Designing a nanobody against a Leptonema illini protein

The target was the transcobalamin-like C-terminal domain-containing protein from Leptonema illini, possibly one domain of it: MQPIRIILTGLIALTLLQCGKEPSAPQTSGEVTVEITGKTLTGTIVSGATLLETMDKLKAAGQIQFEASGTGEMTMVDSLNGQKNEGAGDTKRNWLYAHNGKLSPLGIGQLKLNPGDRITWCFVLWQDRESCK

The starting nanobody, numbered sequentially along its chain, was: EVKLVESGGGLVQPGGSLRLSCAASGSIFIMRTLGWYRQTPGKQRDLVADITFRGSTDYGDSVKGRFTISRDNTKNTVYLQMNSLKPEDTAVYYCYGATYSNERYWGQGTQVTVSS

The two are predicted to dock like this:
């Protein structure tokens, strides 16, 4: 009678290797940085979380305040830490953000983040927008 | 990158009409607002009209009832129908756009001249 131990050991070893890889589903989670006018905050995310979700968590933790209009993908930040957008026009300062060093055309409900991402919020005149990195 | 290109300006007699067009390239589905500003030499740009992605409109006081803004989201295009034109409407008209991240874009401008 062949010892079943070799087969069971092989299956156990394969099962252990597969348990390390398989459906315990590696979570791509980690930290993102959110800088607001020189102050740096850290958020914890799962990969694919939106910037809106991250901002909501920071707000719930008391680390920022912000007001927004609209919902979901149509969310617009109206104020951040008590400072409102000043409106359209050449002499008006408004909140913009850079994602990994580049201005983003996406609303905070549209941008999806990965661990290691960096967000920089800037309150600037349009002519100064390229300083927002 | 979003780019805005105006067309439809020109010379027109008082009481006449013009239709301006502005095509947005790059990403229309992220343009929260499209619209028009105008500027005369030595003055700030003034709001003429804007329209949101969902169709909400705003007009400058001097053009209410005479100008109509509309947008075609399938063509990434905003239009300004200008009726009952007056010499005071003479200006460079700039297409304007804003995203949900408050990034803002300006066209190069198109001249509208209302004169006999």
């Amino acid at each position: 009678m062949q010892p079943i131990r070799i087969i069971l050991t092989g299956l156990i070893a394969l099962t252990l290797l597969q348990c390390g890889k398989e459906p315990s589903a590696p979570q791509t989670s980690g930290e993102v940085t959110v800088e607001i006018t020189g102050k740096t905050l850290t958020g914890t995310i799962v990969s694919g979380a939106t910037l809106l979700e991250t901002m909501d968590k920071l707000k719930a933790a008391g680390q920022i305040q912000f007001e927004a209009s609209g919902t979901g993908e149509m969310t617009m930040v109206d104020s951040l830490n008590g400072q409102k957008n000043e409106g359209a026009g050449d002499t008006k300062r408004n909140w913009l953000y850079a994602h990994n060093g580049k201005l983003s055309p996406l609303g905070i409900g549209q941008l999806k983040l990965n661990p290691g991402d960096r967000i920089t919020w800037c309150f600037v005149l349009w002519q100064d927008r390229e300083s927002c990195k | 990158e979003v780019k805005l290109v105006e067309s439809g300006g020109g010379l027109v007699q008082p009481g006449g009409s013009l239709r301006l067009s502005c095509a947005a390239s790059g990403s229309i589905f992220i343009m929260r607002t499209l619209g028009w500003y105008r500027q005369t030499p030595g003055k700030q740009r003034d709001l003429v009209a804007d329209i949101t992605f969902r169709g909400s409109t705003d007009y400058g006081d001097s053009v209410k009832g005479r100008f109509t803004i509309s947008r075609d989201n399938t063509k990434n295009t905003v239009y300004l129908q200008m009726n009952s034109l007056k010499p005071e409407d003479t200006a460079v008209y700039y297409c304007y756009g804003a995203t949900y991240s408050n990034e803002r874009y300006w066209g190069q401008g198109t001249q509208v001249t209302v004169s006999s």

Nothing was measured in a laboratory: every structure and outcome here was computed.

The first mutant combined F53S and A98I. In the binder, Phe53 of CDR2 had rested against the target's Met74, while Ala98 of CDR3 had no lasting target contact. The mutant was predicted to bind better and became the template, the best design so far. Ser53 only grazed Met74 and Ile98 made no steady contact, but the binder's Glu103 and Tyr105 gained contacts with the target's Ser104 and Pro105, respectively. The benefit may have been indirect, through the seating of CDR3.

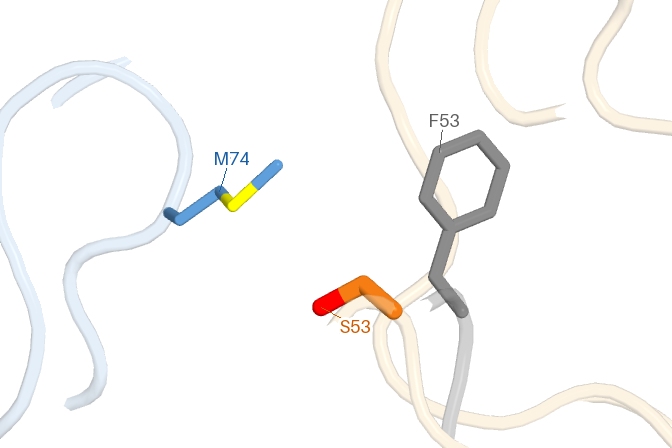
F53S beside the target's Met74, with the old side chain gray, the new one orange and target residues blue. In every panel, a dashed line is a polar contact in that particular model; the text goes by what most predictions agree on, which may be fewer bonds.

Next came I30D with S101G. Ile30 of CDR1 had touched the target's Met74 and hydrogen-bonded through its backbone to Gln110. Ser101 of CDR3 had lain against the target's Tyr97 and bonded to the backbone of Ser104 and Pro105. Predicted binding was far worse. The binder shifted, Asp30 lost steady contact, and Gly101 kept only a backbone bond to Pro105. Glycine has no hydroxyl to offer, and aspartate suits a methionine surface poorly, so either could have been responsible.

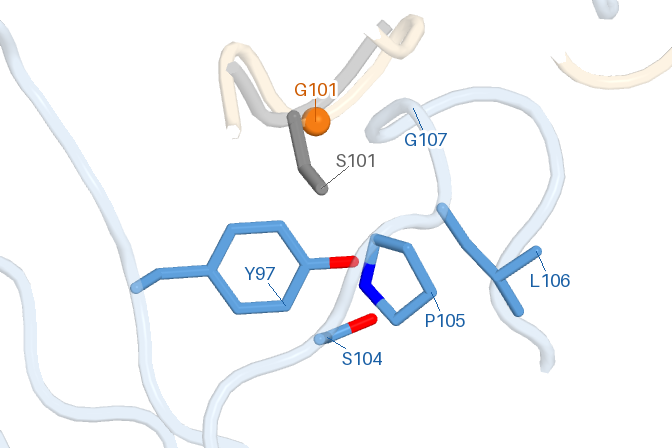
S101G with the target's Tyr97 and Ser104 through Gly107.

Another mutant altered CDR1 with I30Y and R32E. Besides Ile30's contacts with the target's Met74 and Gln110, this involved Arg32, which lay on the target's Met76. The pair was predicted to bind worse. Both new side chains still reached their methionines, but the Gln110 bond disappeared and the binder's Tyr105 left the target's Pro105. The added bulk or the reversed charge may have unsettled the loops.

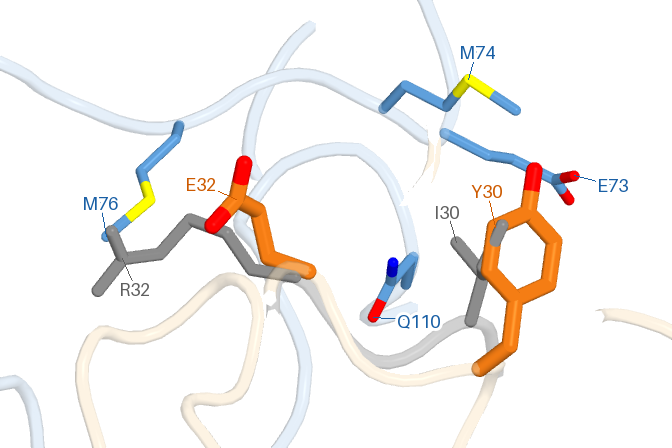
I30Y and R32E near the target's Glu73, Met74, Met76 and Gln110.

R54H and R104Y replaced two binder arginines. Arg54 of CDR2 had only brushed the target's Gly70 and Thr71, whereas Arg104 of CDR3 leaned on Trp126. This mutant was also predicted to bind worse. His54 reached the target's Met74 and Tyr104 stayed on Trp126, but the bond to Gln110 and the binder's Tyr105 contact were lost. An aromatic ring can suit tryptophan, though removing a positive charge near the target's Asp90 may have carried a cost.

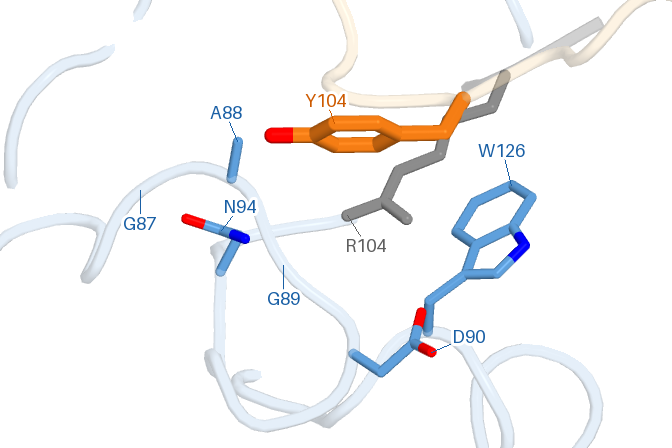
R104Y with the target's Gly87 through Asp90, Asn94 and Trp126.

S101G was then paired with N102H. Ser101 had bonded to the target's backbone at Ser104 and Pro105, and its CDR3 neighbor Asn102 to the backbone of the target's Trp95. The prediction was for far worse binding, and the binder could not be placed reliably. With no contacts to inspect, one could only infer that these small polar side chains had anchored the loop.

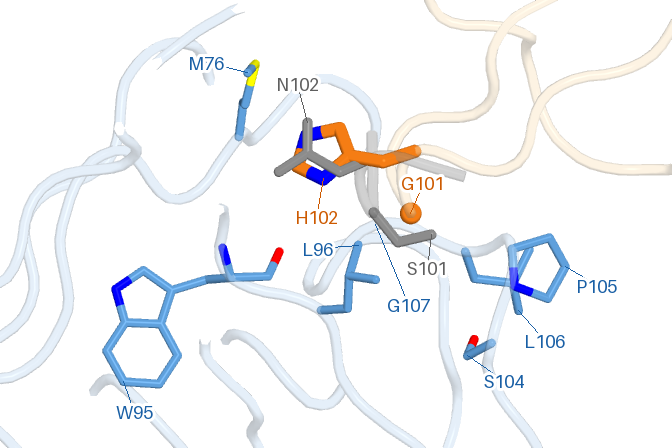
S101G and N102H near the target's Met76, Trp95, Leu96 and Ser104 through Gly107.

The next mutant carried R54S and N102I, changing the binder arginine that skimmed the target's Gly70 and Thr71 and the asparagine bonded to Trp95. It was predicted to bind far worse, again without a trustworthy structure. Isoleucine's side chain cannot form hydrogen bonds, and Arg54 had contributed little contact, making N102I the likelier cause.

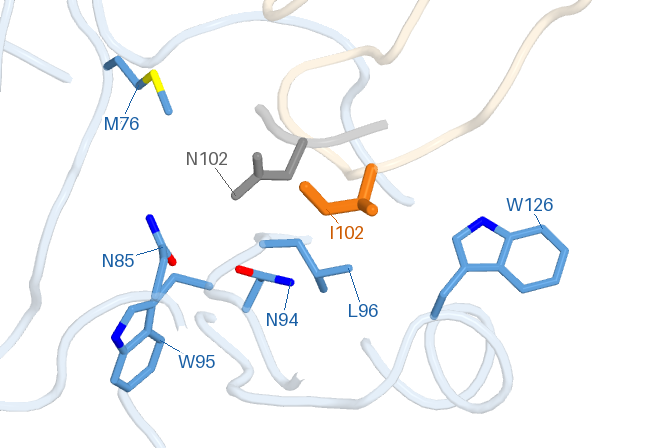
N102I among the target's Met76, Asn85, Asn94, Trp95, Leu96 and Trp126.

S53E and N102F followed. The binder's Ser53 had been at the fringe of the target's Met74, and Asn102 supplied the Trp95 bond. Far worse binding was predicted. Glu53 settled on Met74, Phe102 met the target's Met76 and Asn94, and the binder's Arg104 formed a salt bridge with the target's Asp90. However, the Trp95 and Gln110 bonds were gone, suggesting that extra surface contact was a poor substitute for well-placed hydrogen bonds.

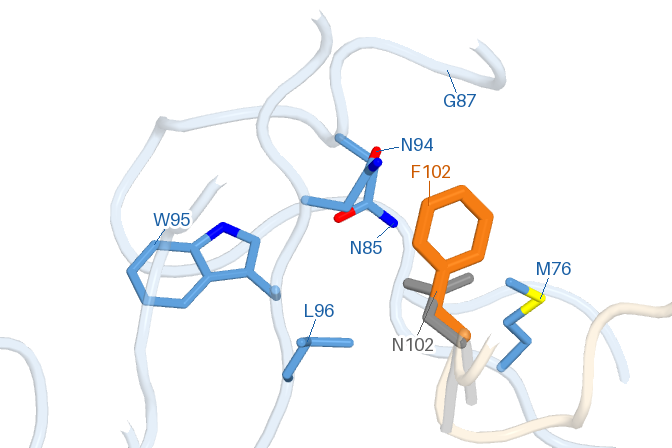
N102F among the target's Met76, Asn85, Gly87, Asn94, Trp95 and Leu96.

M31F, R54G and Y100F came together. Met31 of CDR1 had no persistent contact, Arg54 of CDR2 grazed the target's Gly70 and Thr71, and Tyr100 of CDR3 spanned the target's Met74, Thr75 and Met76. Predicted binding improved, and the template took on all three mutations. Phe31 had no steady partner, Gly54 just reached Met74, and Phe100 lay on Met74 alone. The binder's Asn102 added contact with Met76, and the Gln110 bond passed from its Ile30 to its Phe29. A ring without a hydroxyl may suit the greasy methionine, but no mutation was tested alone.

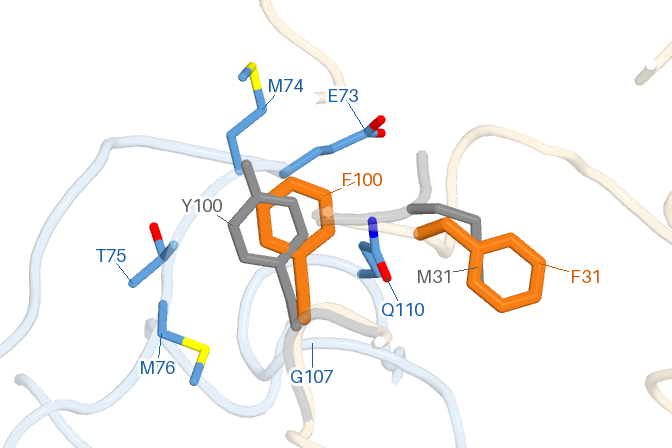
Y100F and M31F with the target's Glu73 through Met76, Gly107 and Gln110.

T99I and S101Q both fell in CDR3. Thr99 had rested on the target's Pro105 and bonded to its backbone, while Ser101 nestled against the target's Tyr97, Pro105 and Leu106 and bonded to Ser104 and Pro105. The mutant was predicted to bind far worse. The binder moved, Ile99 lost its hold, and Gln101 reached the target's Leu96 and Tyr97, bonding to the backbone of Tyr97 and Ser104. The longer glutamine probably could not hold the loop where serine had.

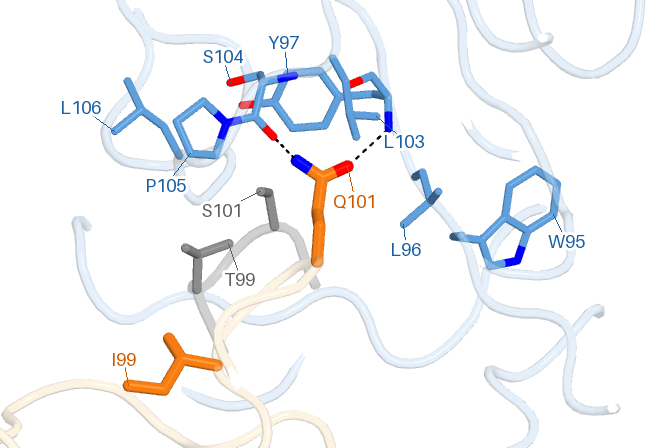
S101Q and T99I with the target's Trp95 through Tyr97 and Leu103 through Leu106.

The next pair was D58N and E103V. Asp58 of CDR2 had no regular target contact, and Glu103 of CDR3 lay across the target's Leu103, Ser104 and Pro105. This mutant was predicted to bind better and became the template. Asn58 remained without a partner, while Val103 fitted against the target's Leu103, Pro105 and Trp126, and the binder's Ser101 gained a bond to the Leu106 backbone. Trading a charge for a compact hydrophobic group on this nonpolar patch was the likeliest explanation, although D58N may have contributed.

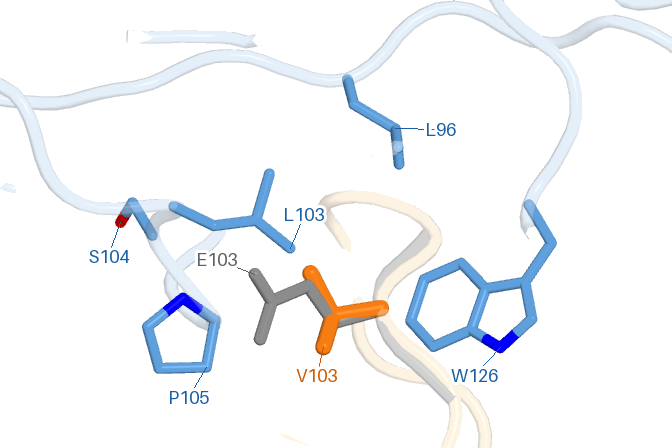
E103V with the target's Leu96, Leu103, Ser104, Pro105 and Trp126.

T99V, F100L and R104I were all CDR3 mutations. Thr99 had bonded to the target's Pro105, Phe100 covered Met74, and Arg104 now both touched Trp126 and paired with Asp90. Binding was predicted to be far worse. Val99, Leu100 and Ile104 still touched Pro105, Met74 and Trp126, respectively, but the threonine's hydrogen bond and the salt bridge vanished, as did the bonds to the target's Gln110 and Leu106. Nonpolar contact alone seemed insufficient.

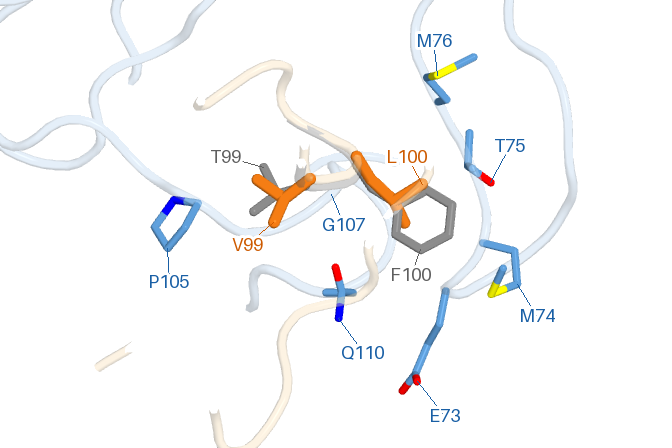
F100L and T99V near the target's Glu73 through Met76, Pro105, Gly107 and Gln110.

R32L, G54H and F100P touched every CDR. The binder's Arg32 and Phe100 had lain on the target's Met76 and Met74, and Gly54 had no steady contact. The combination was predicted to bind far worse. Leu32 lost Met76, and Pro100 touched the target's Gly107 instead of Met74. The binder's His54 and Phe31 reached Met74, apparently without compensating. Proline may also have distorted the CDR3 backbone.

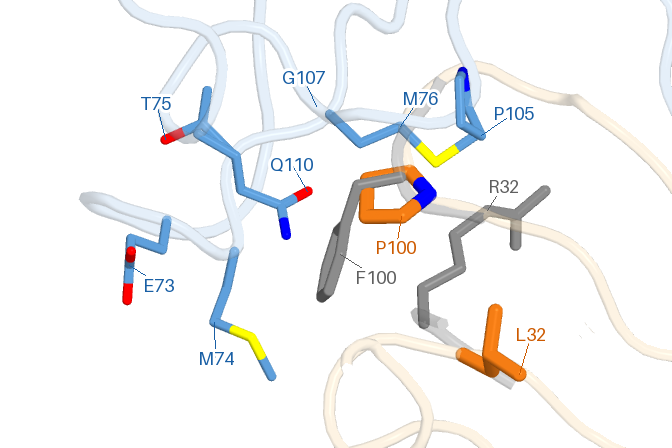
F100P and R32L near the target's Glu73 through Met76, Pro105, Gly107 and Gln110.

T99Y and S101L replaced the binder's Thr99, bonded to the target's Pro105, and Ser101, bonded to the backbone from Ser104 to Leu106. Predicted binding became far worse, and no dependable arrangement emerged. Both replacements were bulky and lacked a hydroxyl close to the main chain, so crowding and lost hydrogen bonds were plausible causes.

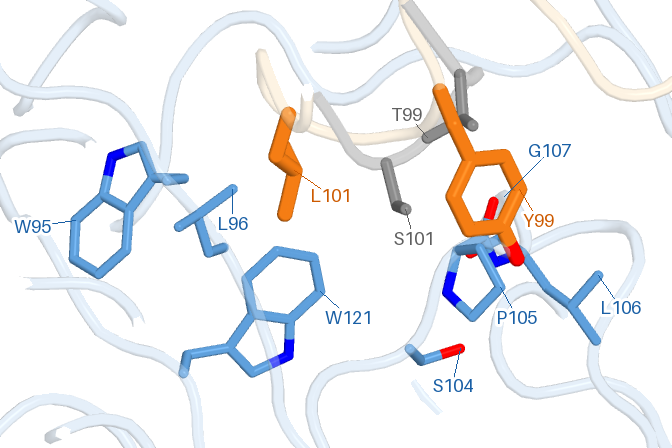
S101L and T99Y laid onto the template's pose, with the target's Trp95, Leu96, Ser104 through Gly107 and Trp121.

R32P was combined with V103I. The binder's Arg32 had contacted the target's Met76, and Val103 the patch of Leu103, Pro105 and Trp126. The mutant was predicted to bind far worse. Ile103 kept all of valine's partners, whereas Pro32 lost Met76 and CDR1 let go of the target's Gln110 and Leu106. This pointed to proline disturbing CDR1, without clearing the larger isoleucine.

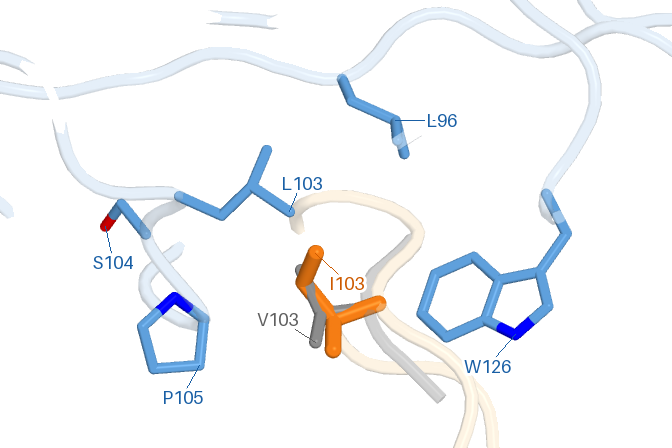
V103I with the target's Leu96, Leu103, Ser104, Pro105 and Trp126.

G54M and S101D changed the binder's Gly54, which had no steady partner, and Ser101, which touched the target's Tyr97 and bonded along Ser104 to Leu106. Far worse binding was predicted. The nanobody docked differently, with Met54 on the target's Asp90 and Asp101 against Met76, bonded to the Val77 backbone. Aspartate is charged and cannot donate hydrogen bonds as serine does, which may have made the original site unfavorable.

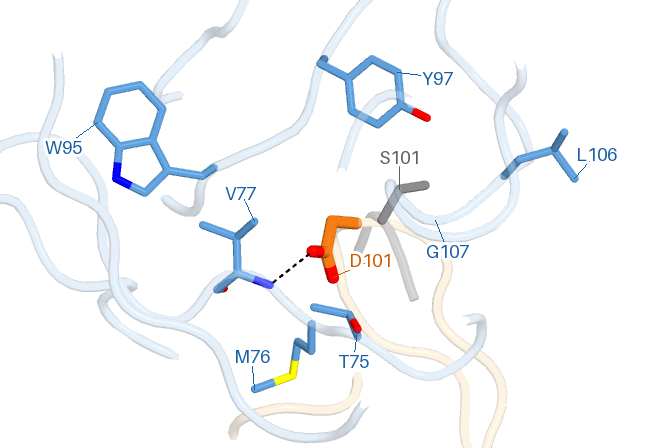
S101D with the target's Thr75 through Val77, Trp95, Tyr97, Leu106 and Gly107.

The best design carried M31F, F53S, R54G, D58N, A98I, Y100F and E103V. It was predicted to bind far better than the starting nanobody, with a confidently modelled interface. Its sequence was: EVKLVESGGGLVQPGGSLRLSCAASGSIFIFRTLGWYRQTPGKQRDLVADITSGGSTNYGDSVKGRFTISRDNTKNTVYLQMNSLKPEDTAVYYCYGITFSNVRYWGQGTQVTVSS

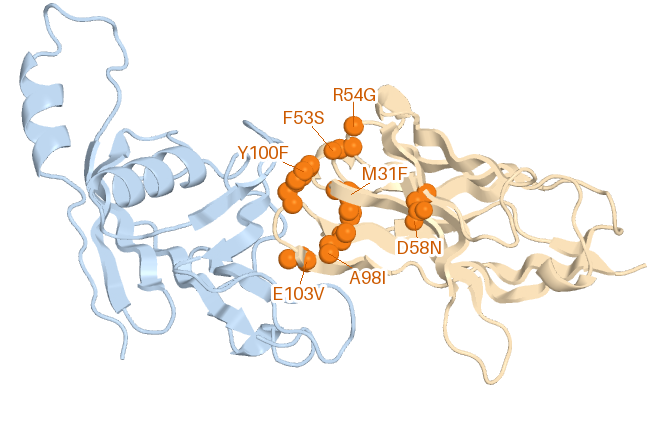
The final complex, with the target pale blue, the binder pale orange and side chains that differ from the start as orange spheres.

The predictions favored a CDR3 that held the target's backbone with small polar side chains: Thr99 at the target's Pro105, Ser101 along Ser104 to Leu106, and Asn102 at Trp95. Every mutant that replaced one of these was predicted to bind far worse, though each carried other mutations too.

Around those anchors, the favored binder had an aromatic Phe100 on the target's Met74, a compact hydrophobic Val103 against Leu103, Pro105 and Trp126, and Tyr105 on Pro105. Its long, positive Arg104 served both the target's Trp126 and Asp90. In CDR1, Arg32 lay on the target's Met76, Ile30 touched Leu106, and the Phe29 backbone bonded to Gln110, while small residues sufficed at CDR2 positions 53 and 54. The predictions argued against prolines at binder positions 32 and 100, negative charge on the nonpolar patches, and trading backbone-directed hydrogen bonds for bulk.